Scientist: We have a 71-residue minibinder and its target, a flavodoxin-like domain-containing protein from Parvibaculaceae.

Target: MANSKTLIIYFSRTGRTRRLALRLAQLLDADIEEIECRRYRLGLFGWWRFLRAGFNSIKGNLPRIGQLRHTPADYDLVVLGTPIWTSYPCLPMRALLDARPDMPGRIAGFLTYGGQSEPDKAFDMMAEMLGQPIKHRLAIMTEDGKLPDMDAKAARFADILESEA

Starting design: NDEGLSPFEREMARQTKETRDMLEARFAELKKIPGLSLKDIDRLLKEYYKEILRKRPDFARNIKKYYSDIQ

Here is the predicted structure of the unmutated complex.
Amino acid sequence: MANSKTLIIYFSRTGRTRRLALRLAQLLDADIEEIECRRYRLGLFGWWRFLRAGFNSIKGNLPRIGQLRHTPADYDLVVLGTPIWTSYPCLPMRALLDARPDMPGRIAGFLTYGGQSEPDKAFDMMAEMLGQPIKHRLAIMTEDGKLPDMDAKAARFADILESEA
Amino acid sequence: NDEGLSPFEREMARQTKETRDMLEARFAELKKIPGLSLKDIDRLLKEYYKEILRKRPDFARNIKKYYSDIQ
Repeated sequence: MANSKTLIIYFSRTGRTRRLALRLAQLLDADIEEIECRRYRLGLFGWWRFLRAGFNSIKGNLPRIGQLRHTPADYDLVVLGTPIWTSYPCLPMRALLDARPDMPGRIAGFLTYGGQSEPDKAFDMMAEMLGQPIKHRLAIMTEDGKLPDMDAKAARFADILESEA
Repeated sequence: NDEGLSPFEREMARQTKETRDMLEARFAELKKIPGLSLKDIDRLLKEYYKEILRKRPDFARNIKKYYSDIQ
């Protein structure tokens, strides 16, 4: 029975990362918050906006994001969730970490990705921006638009995180 | 800032910017046509984008592989 206080902070453009975040929130009984970023929302002309995301991700041009409603430092564990964009964490996540929010001593992370991405490279960038390690890492590669074995992988990850609380 | 980008990253950024500029210019032209709805413009821009990609098969392949992560 997990009584540690956990916050999941994530961003998702197409919903795949969101589905994983919601499942983990259920398993961990965690508070959950999506980074607010209007620039990369879906909608009419949404197919066109991914070109902006690709360009800006390569260039490192950070977007404006909303302020978090939760205070990460009030939690025992923060779990950061992001898709990989062009081998990096997504721009909204990079914008959050660039602002250097106060964090608890325990940070975990999860990624969703496609193609030939290197998830540890993205995690390493996040850890460097945080100034502390991300010791527990989940990465799920998209197959046919889905996250294979997502529920089983999320359950194993949650078990690991709770065993260290 | 291009410092520290691989040759692949530089070329992807260049072609992505060029494609965005072409789409923006076409969008500006389509906006001037009376009676054309935003749905019509979206459809016409998608058709134009597909034409751009057809003429640039290496870029199209790299979009599929490299930008497929933009979830």

How does the binder sit?

Colleague: Every structure and effect on binding here is computed, not measured. The binder's first two helices lie against a hydrophobic stretch of the target that includes Phe45, Trp47, Trp48, Leu51, Phe55 and Ile58. Its third helix and tail reach target Phe50 and the loops carrying Arg13, Trp85 and Thr86.

Scientist: Each round alters the best binder so far, our working design. What do Arg20Pro and Gln71Arg do to its affinity?

Colleague: They lower predicted affinity sharply. Binder Arg20 rests against target Leu51 and Arg52, while binder Gln71 grazes target Arg13, Thr14 and Arg16. The variant cannot be placed reliably. Proline may disrupt the first helix, and the new arginine may repel the target's arginines.

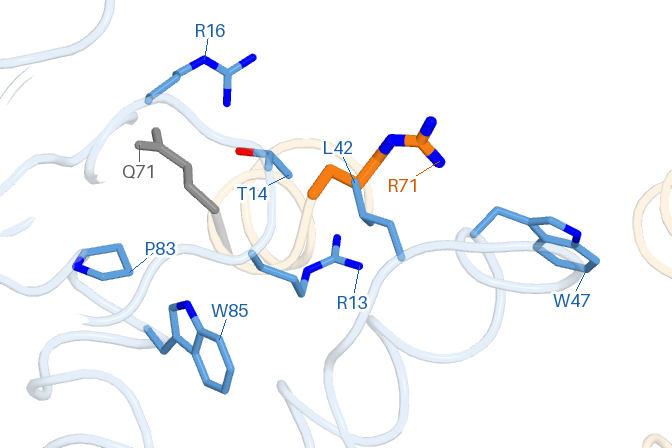
Gln71Arg near target Arg13, Thr14 and Arg16, overlaid on the earlier pose, with the old side chain gray, the new one orange and target residues blue. These views use one predicted model apiece and draw its polar contacts as dashes; the description keeps to bonds found in a majority of the models.

Scientist: Following Leu5Ala and Leu23Lys, how does the binder compare with the working design?

Colleague: It is predicted to bind worse. Alanine in the opening loop loses leucine's contact with target Ile58. Lysine in the first helix keeps target Trp48 but loses Trp47. Reduced hydrophobic packing at either site could be responsible.

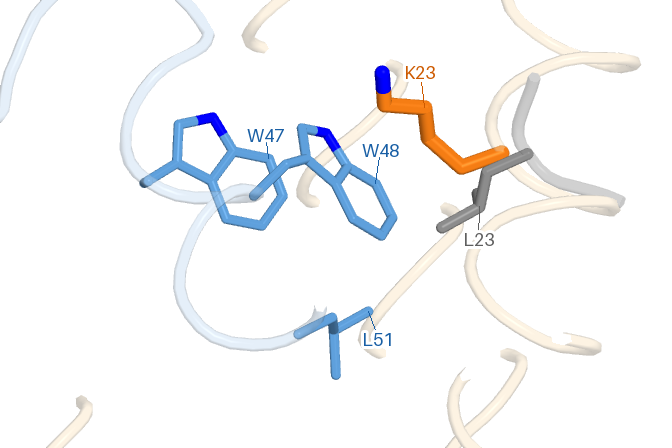
Leu23Lys beside target Trp47, Trp48 and Leu51.

Scientist: Would Asp42Lys with Tyr67Pro tighten or loosen the grip?

Colleague: Loosen it greatly, the predictions say, leaving no dependable pose. In the binder's second helix, Asp42 hydrogen-bonds to target Trp47; in its tail, Tyr67 covers target Phe50, Gly54, Ile58 and Thr86. The charge reversal, the lost ring or proline's constrained backbone could each matter.

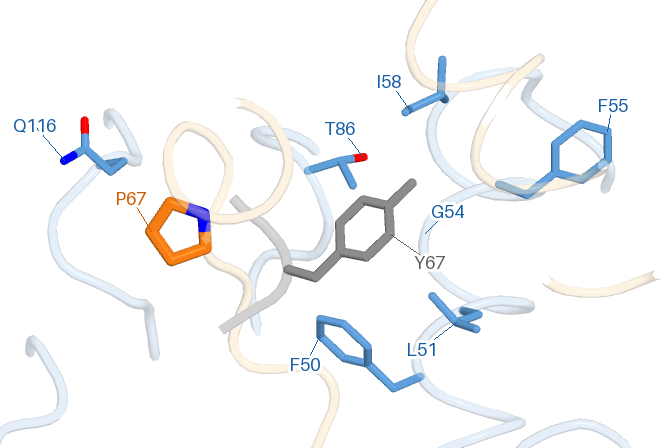
Tyr67Pro among target Phe50, Gly54, Ile58 and Thr86.

Scientist: Which way do Asp69Tyr and Ile70Glu shift affinity?

Colleague: Steeply downward, as modelled. Binder Asp69 hydrogen-bonds to target Gly114 and Ser117, and binder Ile70 nestles against target Phe50, Ala53 and Trp85. In the variant, the tyrosine takes over that hydrophobic patch, while the glutamate forms a salt bridge with target Arg13. The rearranged tail makes new contacts, but they apparently fail to compensate.

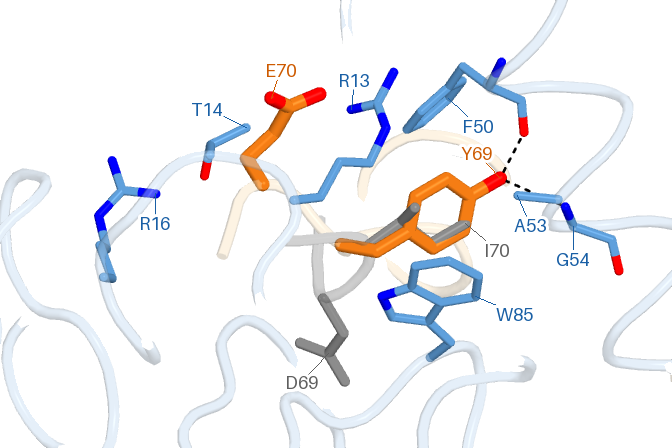
Asp69Tyr and Ile70Glu with target Arg13, Phe50, Ala53 and Trp85.

Scientist: How would you characterise the impact of Ile70Leu on the bound state?

Colleague: Its predicted stability is about the same. Leucine keeps that patch and the backbone hydrogen bond to target Arg13, and also touches target Gly54. A similar hydrophobic side chain seems to serve equally well. The working design keeps isoleucine.

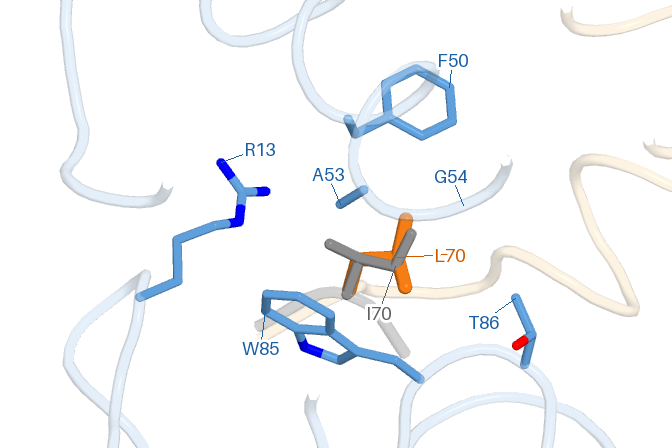
Ile70Leu with target Arg13, Phe50, Ala53, Gly54 and Trp85.

Scientist: What do Tyr66Glu and Tyr67Leu do to affinity?

Colleague: They lower it greatly in the prediction, and no clear binding arrangement emerges. Tyr66, in the binder's third helix, lies against target Ile58 and Thr86 and hydrogen-bonds to the latter's backbone. Removing both neighbouring rings probably costs a broad packing surface, though their shares cannot be separated.

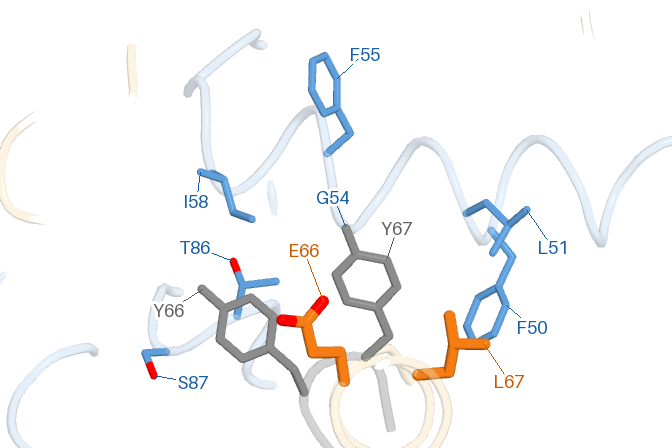
Tyr66Glu and Tyr67Leu near target Phe50, Ile58 and Thr86.

Scientist: With Met12Trp, how does binding compare with the working design?

Colleague: It is predicted to be far worse. Binder Met12, in the first helix, only brushes target Ile58, yet the variant has no trustworthy pose. Perhaps the bulky ring does not fit; a light contact need not mean spare room.

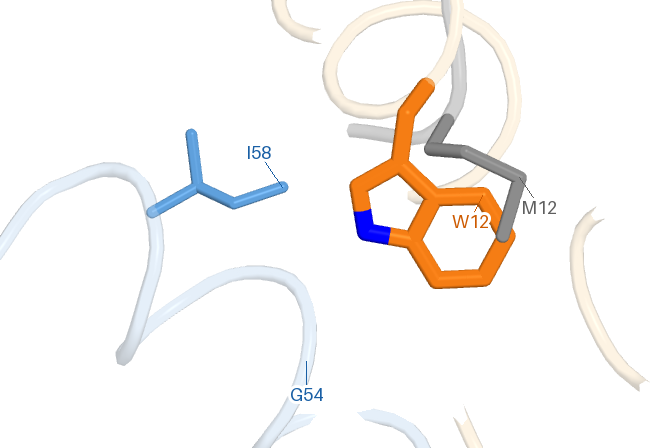
Met12Trp near target Gly54 and Ile58.

Scientist: Would Asp42Ile with Ile70Ser tighten or loosen the grip?

Colleague: The modelled grip loosens greatly. The new isoleucine still meets target Leu44 and Phe45, but loses the hydrogen bond to Trp47. Serine hardly reaches target Phe50 and Trp85, so it is plausibly too small and polar for that patch. Either substitution could contribute.

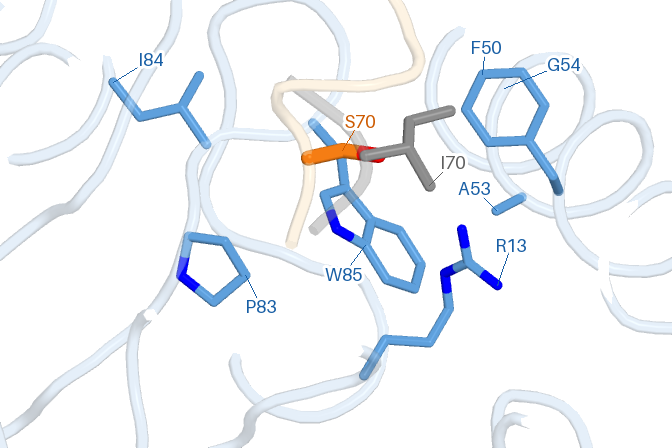
Ile70Ser near target Phe50, Pro83, Ile84 and Trp85.

Scientist: In which direction does Gln71Glu move affinity?

Colleague: Downward, by prediction. The binder's last residue gains a backbone hydrogen bond to target Arg13, but other contacts go, including binder Glu9's hydrogen bond to target Tyr88. Negative charge near the target's arginines is apparently not enough, and the local contacts don't explain the drop.

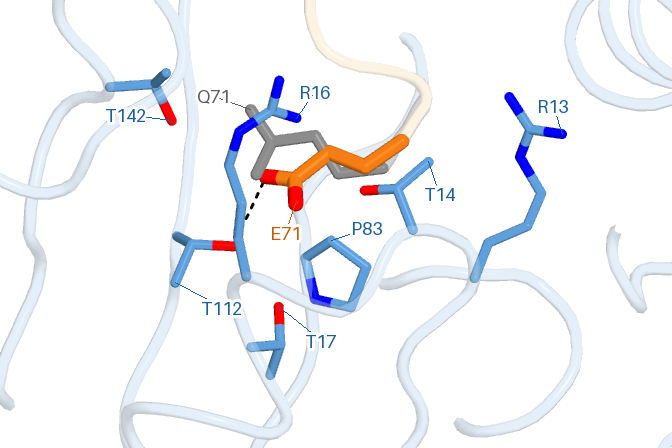
Gln71Glu near target Arg13, Thr14, Arg16 and Thr17.

Scientist: How do Tyr49Phe and Gln71Asp affect the bound state?

Colleague: They are predicted to stabilise it, and both enter the working design. Aspartate hydrogen-bonds to target Ser12, Thr14 and Thr17, and to the backbone from Arg13 through Thr17. A short carboxylate suits such a cradle of hydroxyls and backbone amides. In the second helix, phenylalanine keeps target Trp47 but no longer touches Phe50. This round cannot credit either substitution alone.

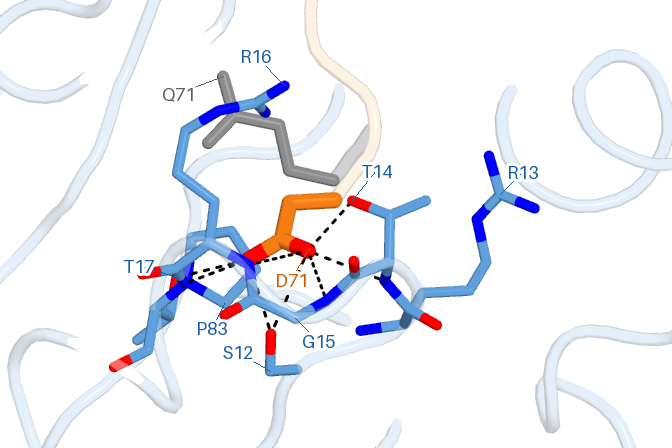
Gln71Asp with target Ser12 through Thr17 and Pro83.

Scientist: What does Phe59Trp do to affinity?

Colleague: It lowers the computed affinity. Neither ring at this third-helix position makes lasting contact with the target. Elsewhere, binder Glu24 loses a hydrogen bond to target Trp48, while the second helix gains some packing. The effect is presumably indirect, perhaps through how the binder's helices fit together.

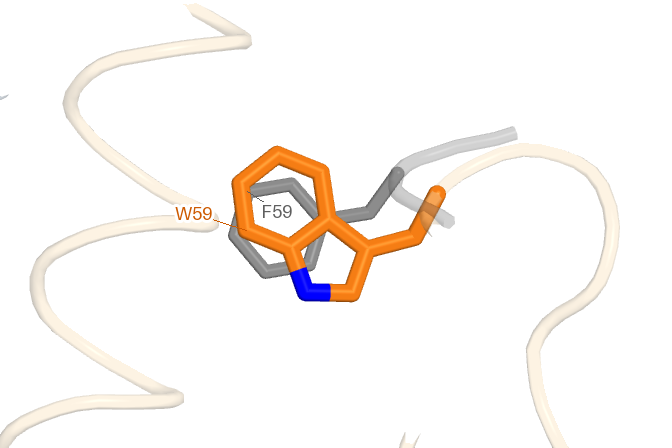
Phe59Trp, with no target residue close enough to be drawn.

Scientist: Following Asp71Phe, how does the binder compare with the working design?

Colleague: It is expected to bind comparably, so aspartate stays. Phenylalanine gives up the hydrogen-bond network, instead resting on target Phe50 with a backbone hydrogen bond to Thr14. The new packing may compensate, or the network may contribute less than its appearance suggests.

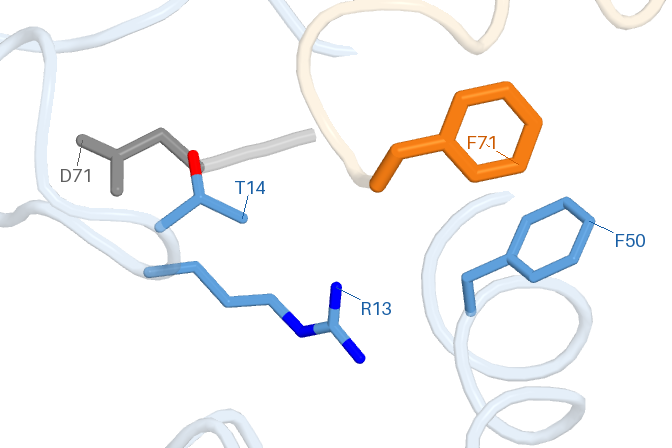
Asp71Phe near target Arg13, Thr14 and Phe50, with the old binder overlaid on the new pose.

Scientist: Would Asp2Phe with Tyr67Ser tighten or loosen the grip?

Colleague: The prediction is a much looser grip. The binder's opening loop loses its salt bridge to target Lys59. Serine retains only target Phe50, whereas tyrosine also spans Leu51, Gly54, Ile58 and Thr86, and the whole pose shifts. Both losses could help displace the binder.

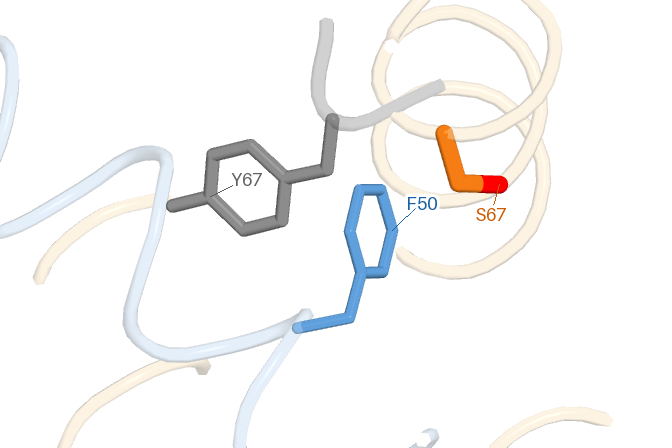
Tyr67Ser beside target Phe50, with the old binder overlaid on the new pose.

Scientist: Which way do Leu23Gln and Lys46Leu shift affinity?

Colleague: Upward, as modelled, and both are carried forward. Glutamine only skims target Trp47, Trp48 and Leu51, where the old leucine leans on Trp48. In the second helix, the new leucine meets target Trp47 as lysine does, and may be a better partner for the ring because it is nonpolar. Binder Asp42 also switches its hydrogen bond from target Trp47 to the Phe45 backbone. Which substitution helps is unresolved.

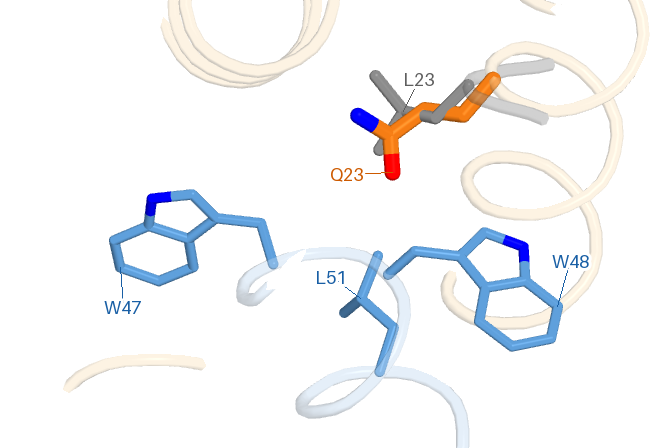
Leu23Gln beside target Trp47, Trp48 and Leu51.

Scientist: What is the impact of Ala13Arg and Leu45Glu on the bound state?

Colleague: It is predicted to be severely destabilised, with no credible placement. Binder Ala13, in the first helix, fits against target Phe55 and Ile58; binder Leu45, in the second, meets target Phe45. Both substitutions bring charge to hydrophobic surfaces, which is probably costly, and arginine adds bulk too.

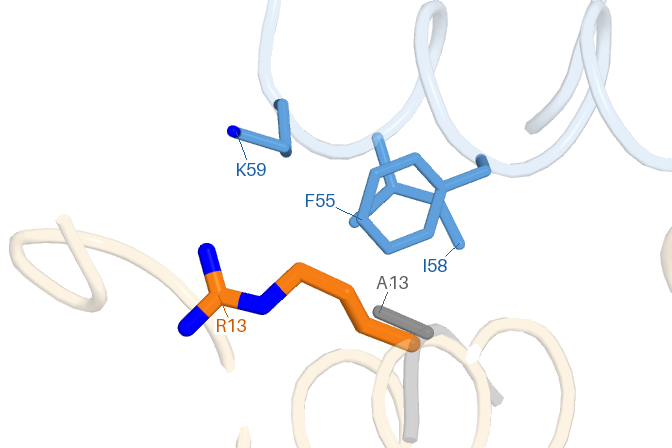
Ala13Arg near target Phe55, Ile58 and Lys59.

Scientist: What does Arg20Leu do to affinity?

Colleague: It raises predicted affinity and joins the working design. Arginine lies against target Trp48, Leu51 and Arg52; leucine keeps the latter two and reaches Phe55, while binder Phe27 and Leu45 pick up target Trp48. Leucine probably suits this hydrophobic surface and removes repulsion from target Arg52, and unlike proline it favors a helix.

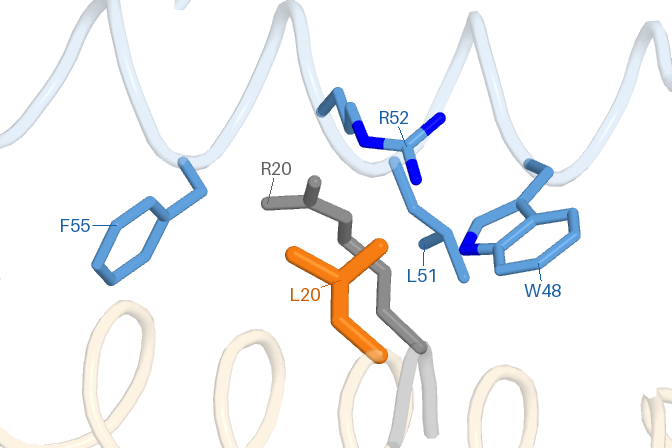
Arg20Leu among target Trp48, Leu51, Arg52 and Phe55.

Scientist: Which design comes out best overall?

Colleague: The one carrying Arg20Leu, Leu23Gln, Lys46Leu, Tyr49Phe and Gln71Asp. It is predicted to bind far better than the start, with a confidently modelled interface.

Final design: NDEGLSPFEREMARQTKETLDMQEARFAELKKIPGLSLKDIDRLLLEYFKEILRKRPDFARNIKKYYSDID

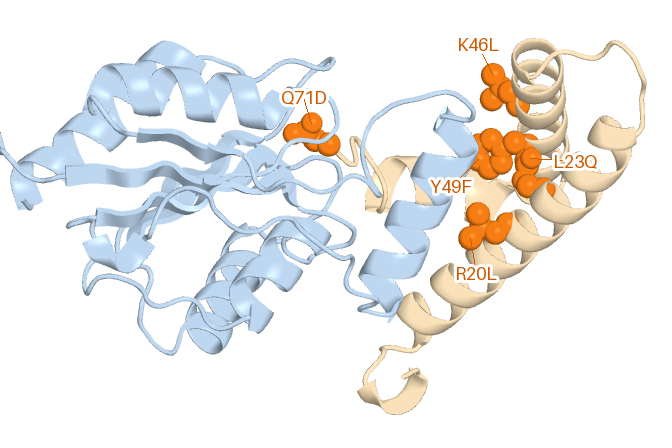
The final complex, with the target pale blue, the binder pale orange and side chains that differ from the start as orange spheres.

Scientist: So what does this target want from a binder?

Colleague: The predictions favor nonpolar cover for the target's stretch from Phe45 to Ile58. The binder supplies it with a small Ala13, leucines at 20, 45 and 46, and Phe49, while position 23 tolerates glutamine. Of the retained substitutions, only Arg20Leu shows its benefit alone.

They also favor keeping binder Tyr66 and Tyr67 against target Ile58 and Thr86, with isoleucine or leucine at binder position 70 against target Phe50, Ala53 and Trp85. At binder position 71, aspartate and phenylalanine do comparably through different contacts, while glutamate fares worse than glutamine.

In the binder, they disfavor tryptophan at 12 or 59. On the less certain evidence of paired substitutions, they also argue against proline at 20 or 67, charge at 13, 45 or 70, serine at 67 or 70, and giving up the polar contacts of Asp2, Asp42 and Asp69.